# Nanobody replacements against a Streptomycetaceae HEAT repeat protein

The target is a HEAT repeat protein from Streptomycetaceae.

Target sequence: MGRLVTMADDPDPRVRARAAELVGKFAHTHPGAATALRTCHAQDPSPAVRKKAGWYAPGGSIHERTRPRPPR

Starting nanobody, numbered sequentially along the chain: QVQLQESGGGLVQPGGSLRLSCAASGFTSGISLLSWVRQAPGEGREWVSSIIPGEGIIWYADSVKGRFTIARDNVKNTLYLLMDSLKSDDTAVYYCAKYDYPDDGNITAYWGQGTQVTVSS

This is the structural model for those sequences.
């Protein structure tokens, strides 16, 4: 069993930023992923993590650029 | 083909504990997101908790944080939800869901049949 990382709770901001990026892959489809990214964008203590989460959250630059073309 | 089967639901008193299991069959390459989602009578589905297994990333809805624990056994290909300090508001059918992120970019979601959890005073 590998080490578990709770998004937004790990002490290392690089770990939290990686988590935001991976969770972001699901943000178009999974409401829990979208919610987690919005929270991280608003509340993470690291400005770098807030910025990255903002890119992947709904309304963010990466989120809009990667929006699936066909509806699900 | 991915198949999911939940088990471990039941009747429990407030403050009690249960462990839900979701047995998965089938394998996918790439990144997957596993989730517990619940639905109370007359309400919409509510996301509870998720894990991205390869990276070990977990997160929880605020309503269950600190009380529920998500875990996965990679050997048994089984997802768990450990529920402690159960409240009447936790009464629902609990579903296991798997979201696959394949190479074509179209996320596919698979759902189990659900297991009933009832917390009655």
């Amino acid at each position: 069993m590998g080490r578990l990382v709770t998004m937004a709770d790990d002490p290392d901001p690089r770990v939290r930023a990686r988590a935001a990026e991976l969770v972001g892959k699901f943000a178009h489809t999974h409401p829990g992923a979208a919610t987690a990214l919005r929270t991280c964008h608003a509340q993470d203590p690291s400005p770098a993590v807030r910025k990255k989460a903002g890119w992947y959250a709904p309304g963010g630059s990466i989120h809009e650029r990667t929006r699936p073309r066909p509806p699900r | 083909q991915v198949q999911l089967q939940e088990s471990g639901g039941g009747l429990v008193q407030p403050g009690g504990s249960l462990r839900l299991s979701c047995a998965a069959s089938g394998f996918t390459s790439g990144i997957s997101l596993l989730s517990w989602v619940r639905q109370a009578p007359g309400e919409g589905r509510e996301w509870v908790s998720s894990i991205i297994p390869g990276e070990g990333i977990i997160w929880y809805a605020d309503s269950v944080k600190g009380r529920f624990t998500i875990a996965r056994d990679n050997v048994k290909n089984t997802l768990y939800l450990l529920m402690d300090s159960l409240k009447s508001d936790d009464t629902a059918v609990y579903y296991c869901a798997k979201y696959d992120y394949p190479d074509d970019g179209n996320i596919t979601a698979y759902w189990g049949q659900g297991t009933q959890v009832t917390v009655s005073s």

All structures, and all effects of replacements on binding, are computed rather than measured.

## Round 1: I52R/E55W/D100V

What happens when CDR2 takes arginine and tryptophan, and CDR3 a valine?

Prediction: Computed binding goes down sharply, so the starting nanobody remains the parent sequence. Its Ile52 rests against target Leu22, Val23 and Phe26, its Glu55 meets Leu22, and its Asp100 only grazes Phe26. The variant cannot be placed reliably, but charged arginine may suit that hydrophobic helix face poorly.

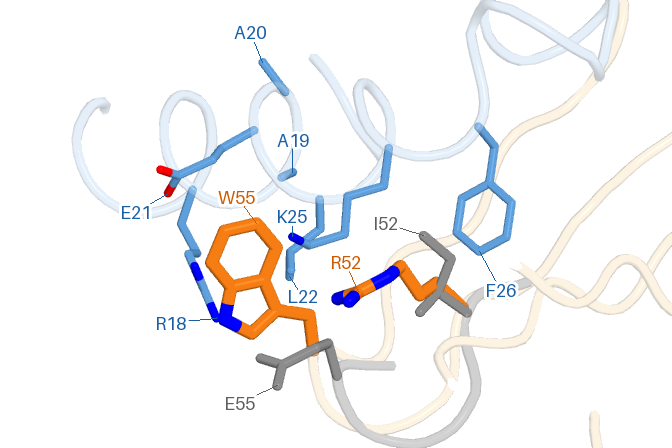
E55W and I52R overlaid on the parent's pose near target Leu22 and Phe26, with old side chains gray, new ones orange and target residues blue. Here and below, any dashes link polar atoms that lie close in one sampled model; some don't hold up in repeat predictions, and the text doesn't count them.

## Round 2: E55D/Y101P/N106T

How does a shorter acid in CDR2 fare with proline and threonine in CDR3?

Prediction: The set is predicted to impair binding and is dropped. Binder Asp55 still meets target Leu22, and position 106 has no steady contact either way. Binder Pro101 keeps tyrosine's contact with target Phe26 but loses Lys25. Binder Ile31 also loses Lys25, while Tyr99 and Ile107 lose Phe26, suggesting that rigid proline reshapes the loop.

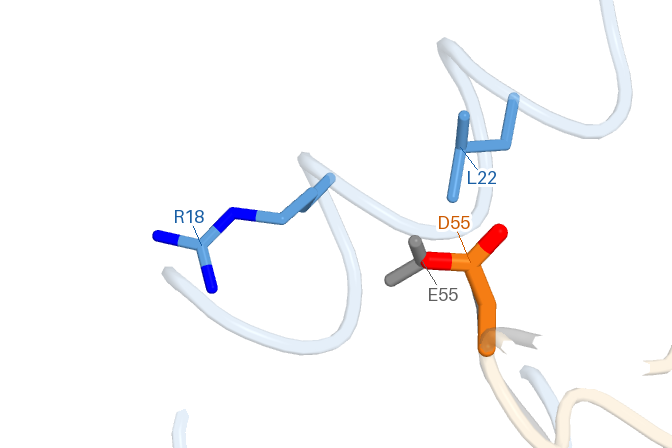
E55D beside target Arg18 and Leu22.

## Round 3: S35A/P102Y/D103E

What follows from removing a CDR1 hydroxyl and replacing two CDR3 residues?

Prediction: Computed binding goes up, and this becomes the parent sequence. Binder Ser35 hydrogen-bonds to target His30; Ala35 hardly reaches it, and binder Tyr99 forms a bond to it instead. Tyrosine may be the better partner. Binder positions 102 and 103 make no steady contact before or after, though they could contribute indirectly.

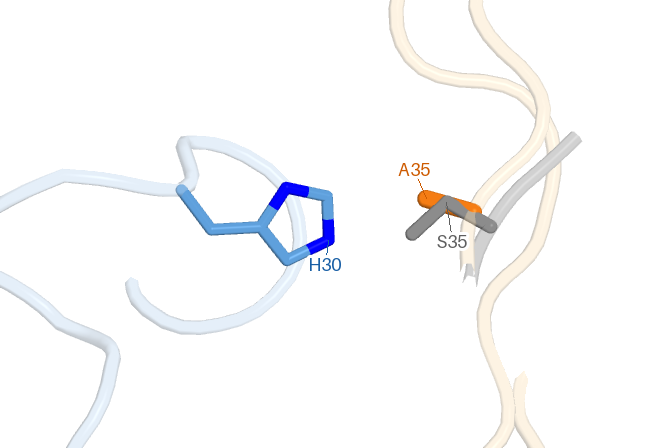
S35A beside target His30.

## Round 4: L33Y/Y99L

What if a CDR1 leucine and a CDR3 tyrosine trade side chains?

Prediction: The swap is predicted to impair binding severely and is discarded. Binder Leu33 and Tyr99 both lie against target Phe26 and His30, with Tyr99 also reaching Thr29. No dependable model of the variant emerges. Leucine cannot supply tyrosine's hydrogen bond, and a ring at 33 may crowd the site.

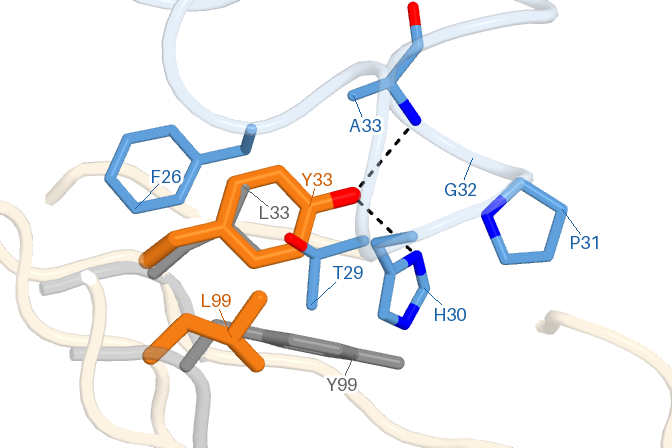
Y99L and L33Y near target Phe26, Thr29 and His30.

## Round 5: L34M/A35S/Y101F

How do methionine and serine in CDR1 combine with phenylalanine in CDR3?

Prediction: Computed binding goes down, and the parent sequence stays. Binder Phe101 preserves the contacts with target Lys25 and Phe26, and position 34 remains outside the interface. Binder Ser35 regains its hydrogen bond to target His30 as Tyr99 loses its own, suggesting that the two hydroxyls compete.

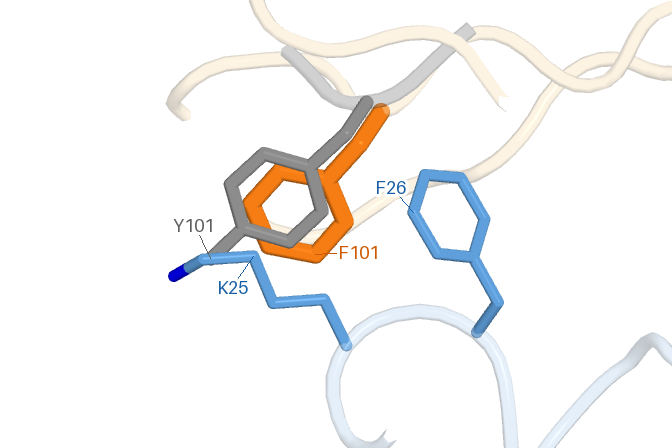
Y101F beside target Lys25 and Phe26.

## Round 6: I58P/Y99F/Y101F

What comes of a CDR2 proline and two CDR3 phenylalanines?

Prediction: Computed binding goes down steeply, and nothing is kept. Binder Ile58 touches target Leu4 and pairs its backbone with Val5 and Met7. The variant's placement is uncertain, but proline lacks the amide hydrogen that such pairing uses. Both replaced tyrosines contact target Phe26, and binder Phe99 lacks the hydroxyl for bonding to target His30.

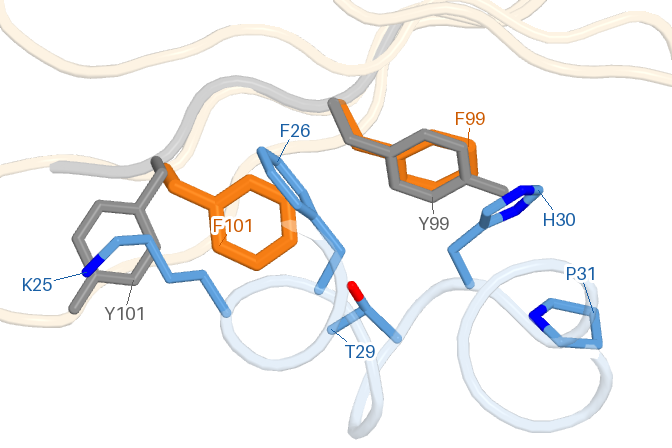
Y101F and Y99F overlaid on the parent's pose near target Lys25, Phe26 and His30.

## Round 7: I31P/A35S/I107V

What if two binder isoleucines become proline and valine while serine returns at 35?

Prediction: These replacements are predicted to impair binding and are set aside. Binder Ile31 contacts target Lys25 and Phe26, whereas Pro31 only brushes Phe26. Binder Val107 retains target Phe26 and Thr29. Binder Ser35 again takes over from Tyr99 in bonding to target His30, a possible cost shared with round 5.

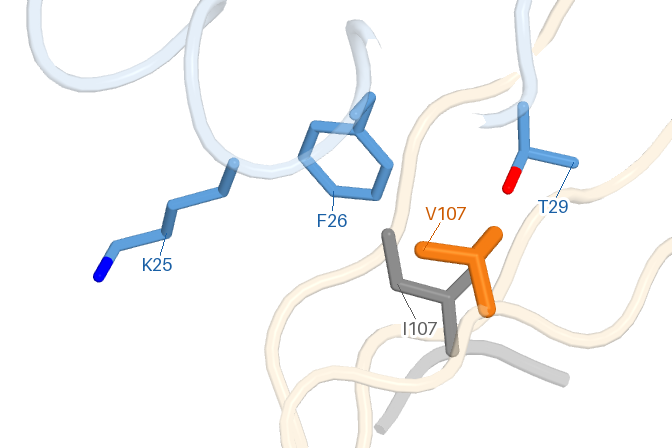
I107V near target Lys25, Phe26 and Thr29.

## Round 8: L33K/I51E/E55T

How does the binder respond to charges at 33 and 51 and threonine at 55?

Prediction: Computed binding goes far down, leaving the parent sequence unchanged. Here the parent's Glu55 touches target Leu22 and forms a salt bridge with Arg18, which threonine cannot make. With no trustworthy variant structure, causes are tentative: binder Lys33 may bury a charge against target Phe26, while replacing Ile51, which makes no steady target contact, may disturb the fold.

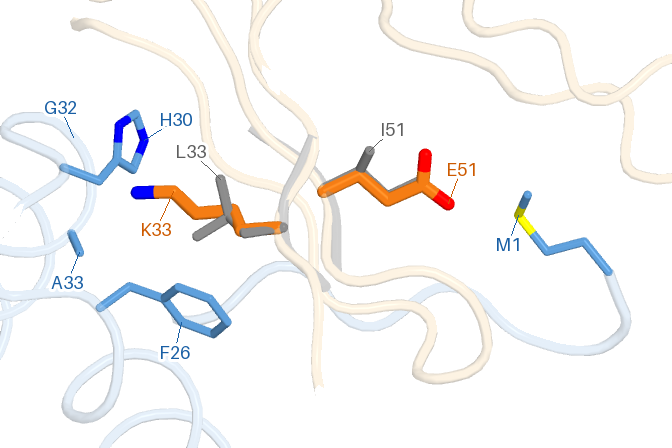
L33K and I51E overlaid on the parent's pose near target Phe26 and His30.

## Round 9: I31S/Y99R/Y101L

What happens with serine in CDR1, and arginine and leucine for two CDR3 tyrosines?

Prediction: The combination is predicted to impair binding and is not kept. Binder Arg99 contacts target Phe26 and His30 but loses Thr29 and the His30 hydrogen bond, a plausible cost. Binder Ser31 largely gives up target Lys25 and Phe26, binder Leu101 keeps both, and binder Trp59 gains target Met7.

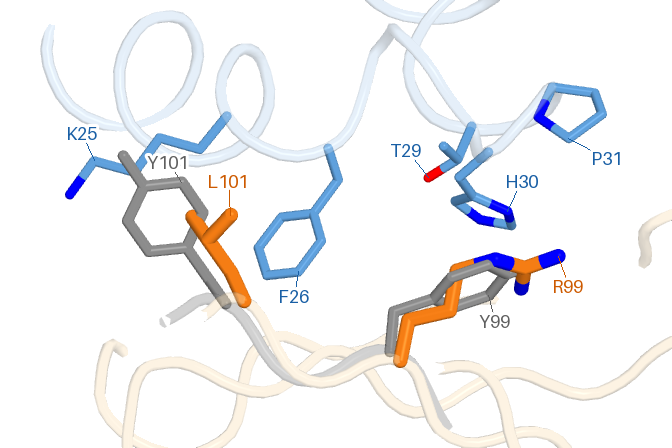
Y99R and Y101L near target Lys25, Phe26, Thr29 and His30.

## Round 10: G56K/Y101K/A109V

What do lysines in CDR2 and CDR3 do alongside valine at 109?

Prediction: Together they are predicted to improve binding, giving a new parent sequence. Binder Lys56 keeps glycine's backbone bond to target Val5, lies along Gly2, Arg3 and Leu4, and hydrogen-bonds to the Gly2 backbone. Binder Lys101 retains target Lys25 and Phe26 and adds a bond to the Lys25 backbone. Lysine's long stem and terminal amine may suit both sites. Binder Val109 grazes target Thr29, binder Trp59 gains target Met7, and binder Ile52 loses target Leu22.

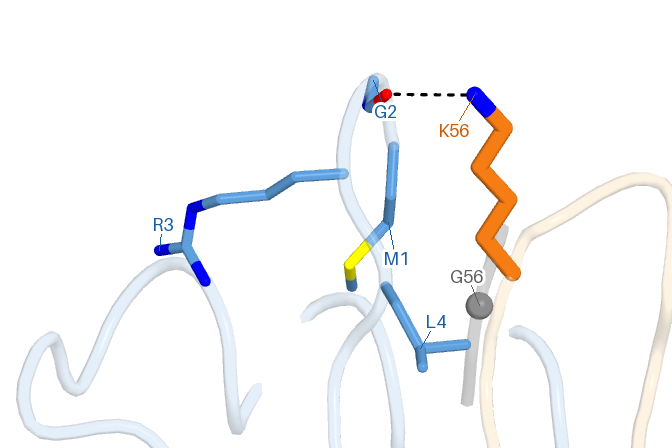
G56K beside target Met1, Gly2, Arg3 and Leu4.

## Round 11: S50A/I58M/N106R

How do alanine and methionine in CDR2 fare with arginine in CDR3?

Prediction: Computed binding goes down markedly, and the set is dropped. Binder Ala50 loses serine's hydrogen bond to target His30. Binder Met58 loses isoleucine's contacts with target Leu4 and Thr6 and its backbone pairing with Val5 and Met7. Binder Arg106 gives up faint contacts with target Pro68 and Arg69. The bonds from binder Lys56 to target Gly2 and binder Tyr99 to target His30 also vanish, suggesting widespread loosening.

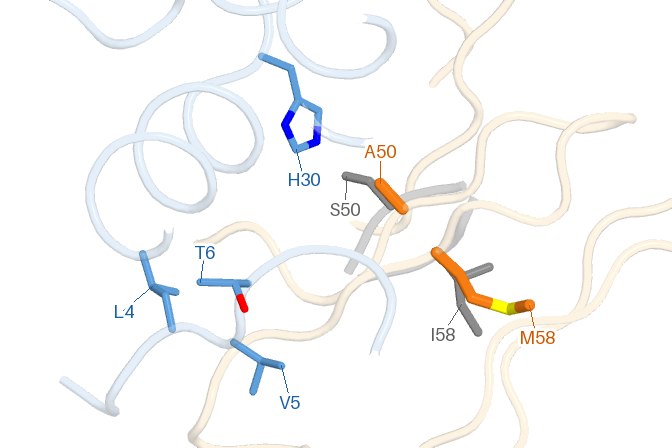
I58M and S50A near target Leu4, Val5, Thr6 and His30.

## Round 12: L33F/A35Y/I58H

What if aromatic rings replace three aliphatic side chains in CDR1 and CDR2?

Prediction: This is predicted to impair binding greatly, so the parent sequence stands. Its Leu33 and Ala35 sit by target His30, and its Ile58 lies against target Leu4 and Thr6. The variant has no convincing bound arrangement; crowding around His30 is one possible reason.

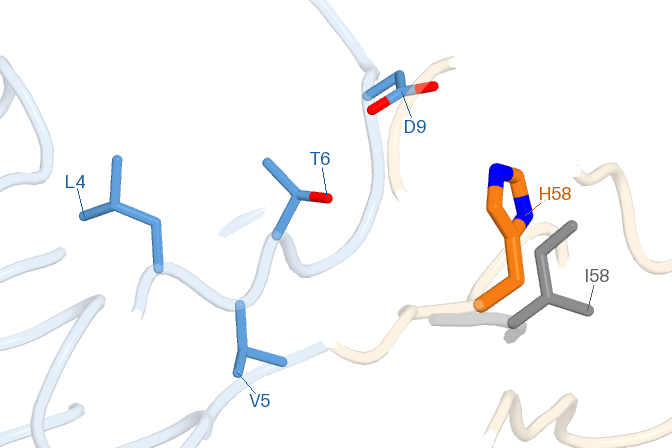
I58H near target Leu4, Val5, Thr6 and Asp9.

## Round 13: I31S/I107T

What follows when isoleucines in CDR1 and CDR3 become small polar residues?

Prediction: Computed binding goes up, and both replacements enter the parent sequence. Binder Ser31 loses target Lys25 and only skims Phe26, while binder Thr107 keeps target Thr29 but loses Phe26. These reduced contacts do not explain the gain.

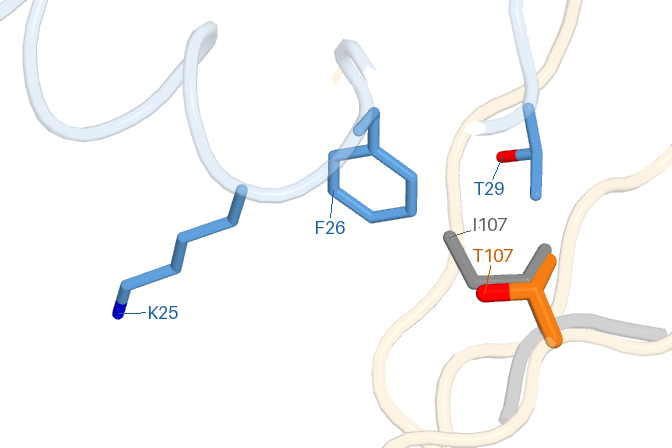
I107T near target Lys25, Phe26 and Thr29.

## Round 14: L34M/I58T/T107I

How do methionine at 34 and threonine at 58 combine with isoleucine's return at 107?

Prediction: They are predicted to impair binding and are left behind. Binder Thr58 keeps the backbone pairing and target Leu4, and trades packing against Thr6 for hydrogen bonds to Thr6 and the Val5 backbone. Binder Ile107 regains target Phe26, and binder Met34 makes no steady contact. The added bonds may not repay the cost of stripping water from a hydroxyl.

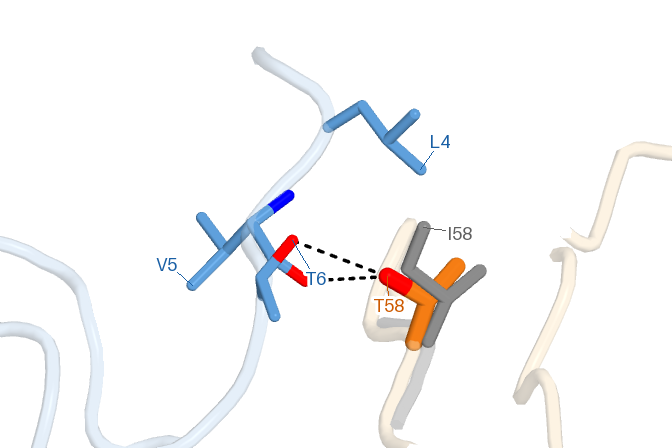
I58T beside target Leu4, Val5 and Thr6.

## Round 15: S29F/K56G/K101L

What if CDR1 takes a phenylalanine while two binder lysines become glycine and leucine?

Prediction: Computed binding goes down a long way, and the parent sequence is retained. Binder Gly56 keeps only the backbone bond to target Val5, and losing Gly2, Arg3 and Leu4 probably contributes. Binder Leu101 still meets target Lys25 and Phe26, while position 29 stays off the interface.

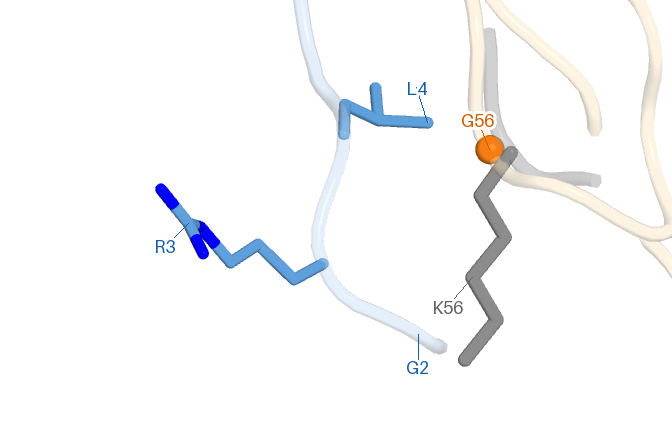
K56G beside target Gly2, Arg3 and Leu4.

## Round 16: A35L/E55L/W59V

What comes of leucines at 35 and 55 with valine for the CDR2 tryptophan?

Prediction: The replacements are predicted to impair binding heavily and are discarded. Binder Trp59 spans target Met7, Val23, Gly32, Ala33 and Ala36 and hydrogen-bonds to the Gly32 backbone. Valine is probably too small to substitute. The variant cannot be positioned with confidence, so the leucines' effects near target His30 and Leu22 are unknown.

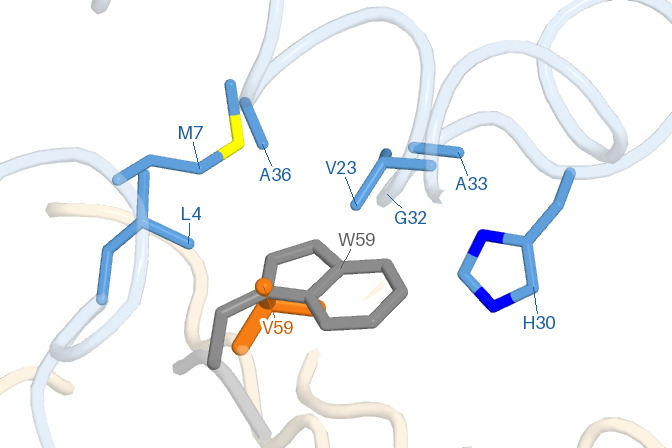
W59V among target Met7, Val23, Gly32, Ala33 and Ala36.

## Round 17: A35S/K56G/K101E

How does restoring binder Ser35 and Gly56 work with glutamate at 101?

Prediction: Computed binding goes down sharply, and none of these carries forward. Binder Gly56 again loses target Gly2, Arg3 and Leu4, and binder Ser35 again bonds to target His30 in place of Tyr99; both losses may matter. Binder Glu101 keeps contact with target Lys25 and Phe26 but forms no salt bridge, and binder Ile52 regains target Leu22.

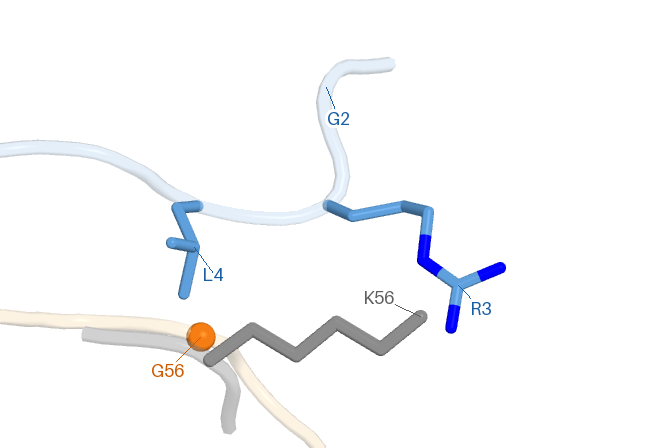
K56G near target Gly2, Arg3 and Leu4.

## Round 18: L33M/K101Q/N106L

What happens with methionine in CDR1, and glutamine and leucine in CDR3?

Prediction: This set is predicted to impair binding strongly and is dropped. Binder Met33 and Gln101 keep their predecessors' partners, while Leu106 loses faint contacts with target Pro68 and Arg69. The cost may be indirect: although framework Trp47 gains a hydrogen bond to target His30, binder Tyr99 loses its own and its Phe26 contact, and binder Trp59 loses packing against target Gly32.

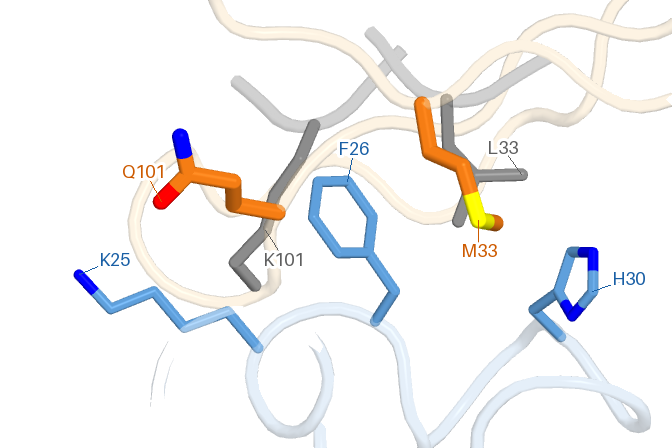
L33M and K101Q near target Lys25, Phe26 and His30.

## The final design: I31S/S35A/G56K/Y101K/P102Y/D103E/I107T/A109V

The best design combines rounds 3, 10 and 13. Its computed binding is far above the start's, and its interface is confidently modelled.

Final sequence: QVQLQESGGGLVQPGGSLRLSCAASGFTSGSSLLAWVRQAPGEGREWVSSIIPGEKIIWYADSVKGRFTIARDNVKNTLYLLMDSLKSDDTAVYYCAKYDKYEDGNTTVYWGQGTQVTVSS

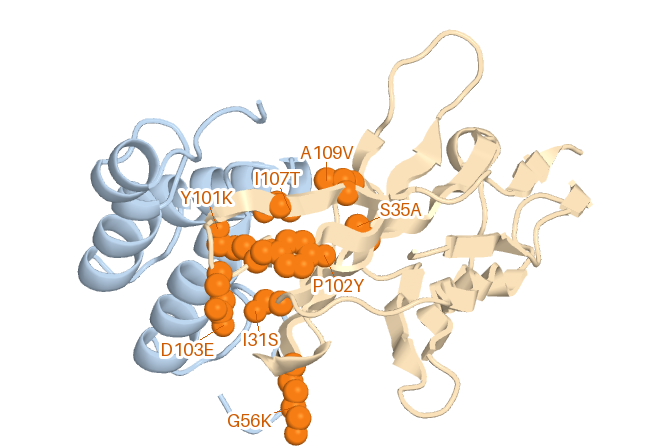
The final complex, with the target pale blue, the binder pale orange and side chains that differ from the start as orange spheres.

## What this target wants from a binder

Because replacements come in groups, preferences at single positions are inferences. In CDR2, the predictions favor backbone pairing with target Val5 and Met7, a long lysine at 56, branched hydrophobic isoleucine at 58 and a broad tryptophan at 59. Binder Ile52 and Ile57 cover the target's hydrophobic helix face, and framework Lys65 pairs with target Asp9.

Around target Phe26 and His30, they favor binder leucine at 33, small alanine at 35, and hydrogen-bonding hydroxyls from Ser50 and Tyr99. Lysine at 101 and small polar residues at 31 and 107 accompany predicted gains.

The predictions argue against serine at 35, bulky residues at 33 or 35, charges at 33, 51 or 52, glycine at 56, and replacing binder Ile58, Trp59 or Tyr99.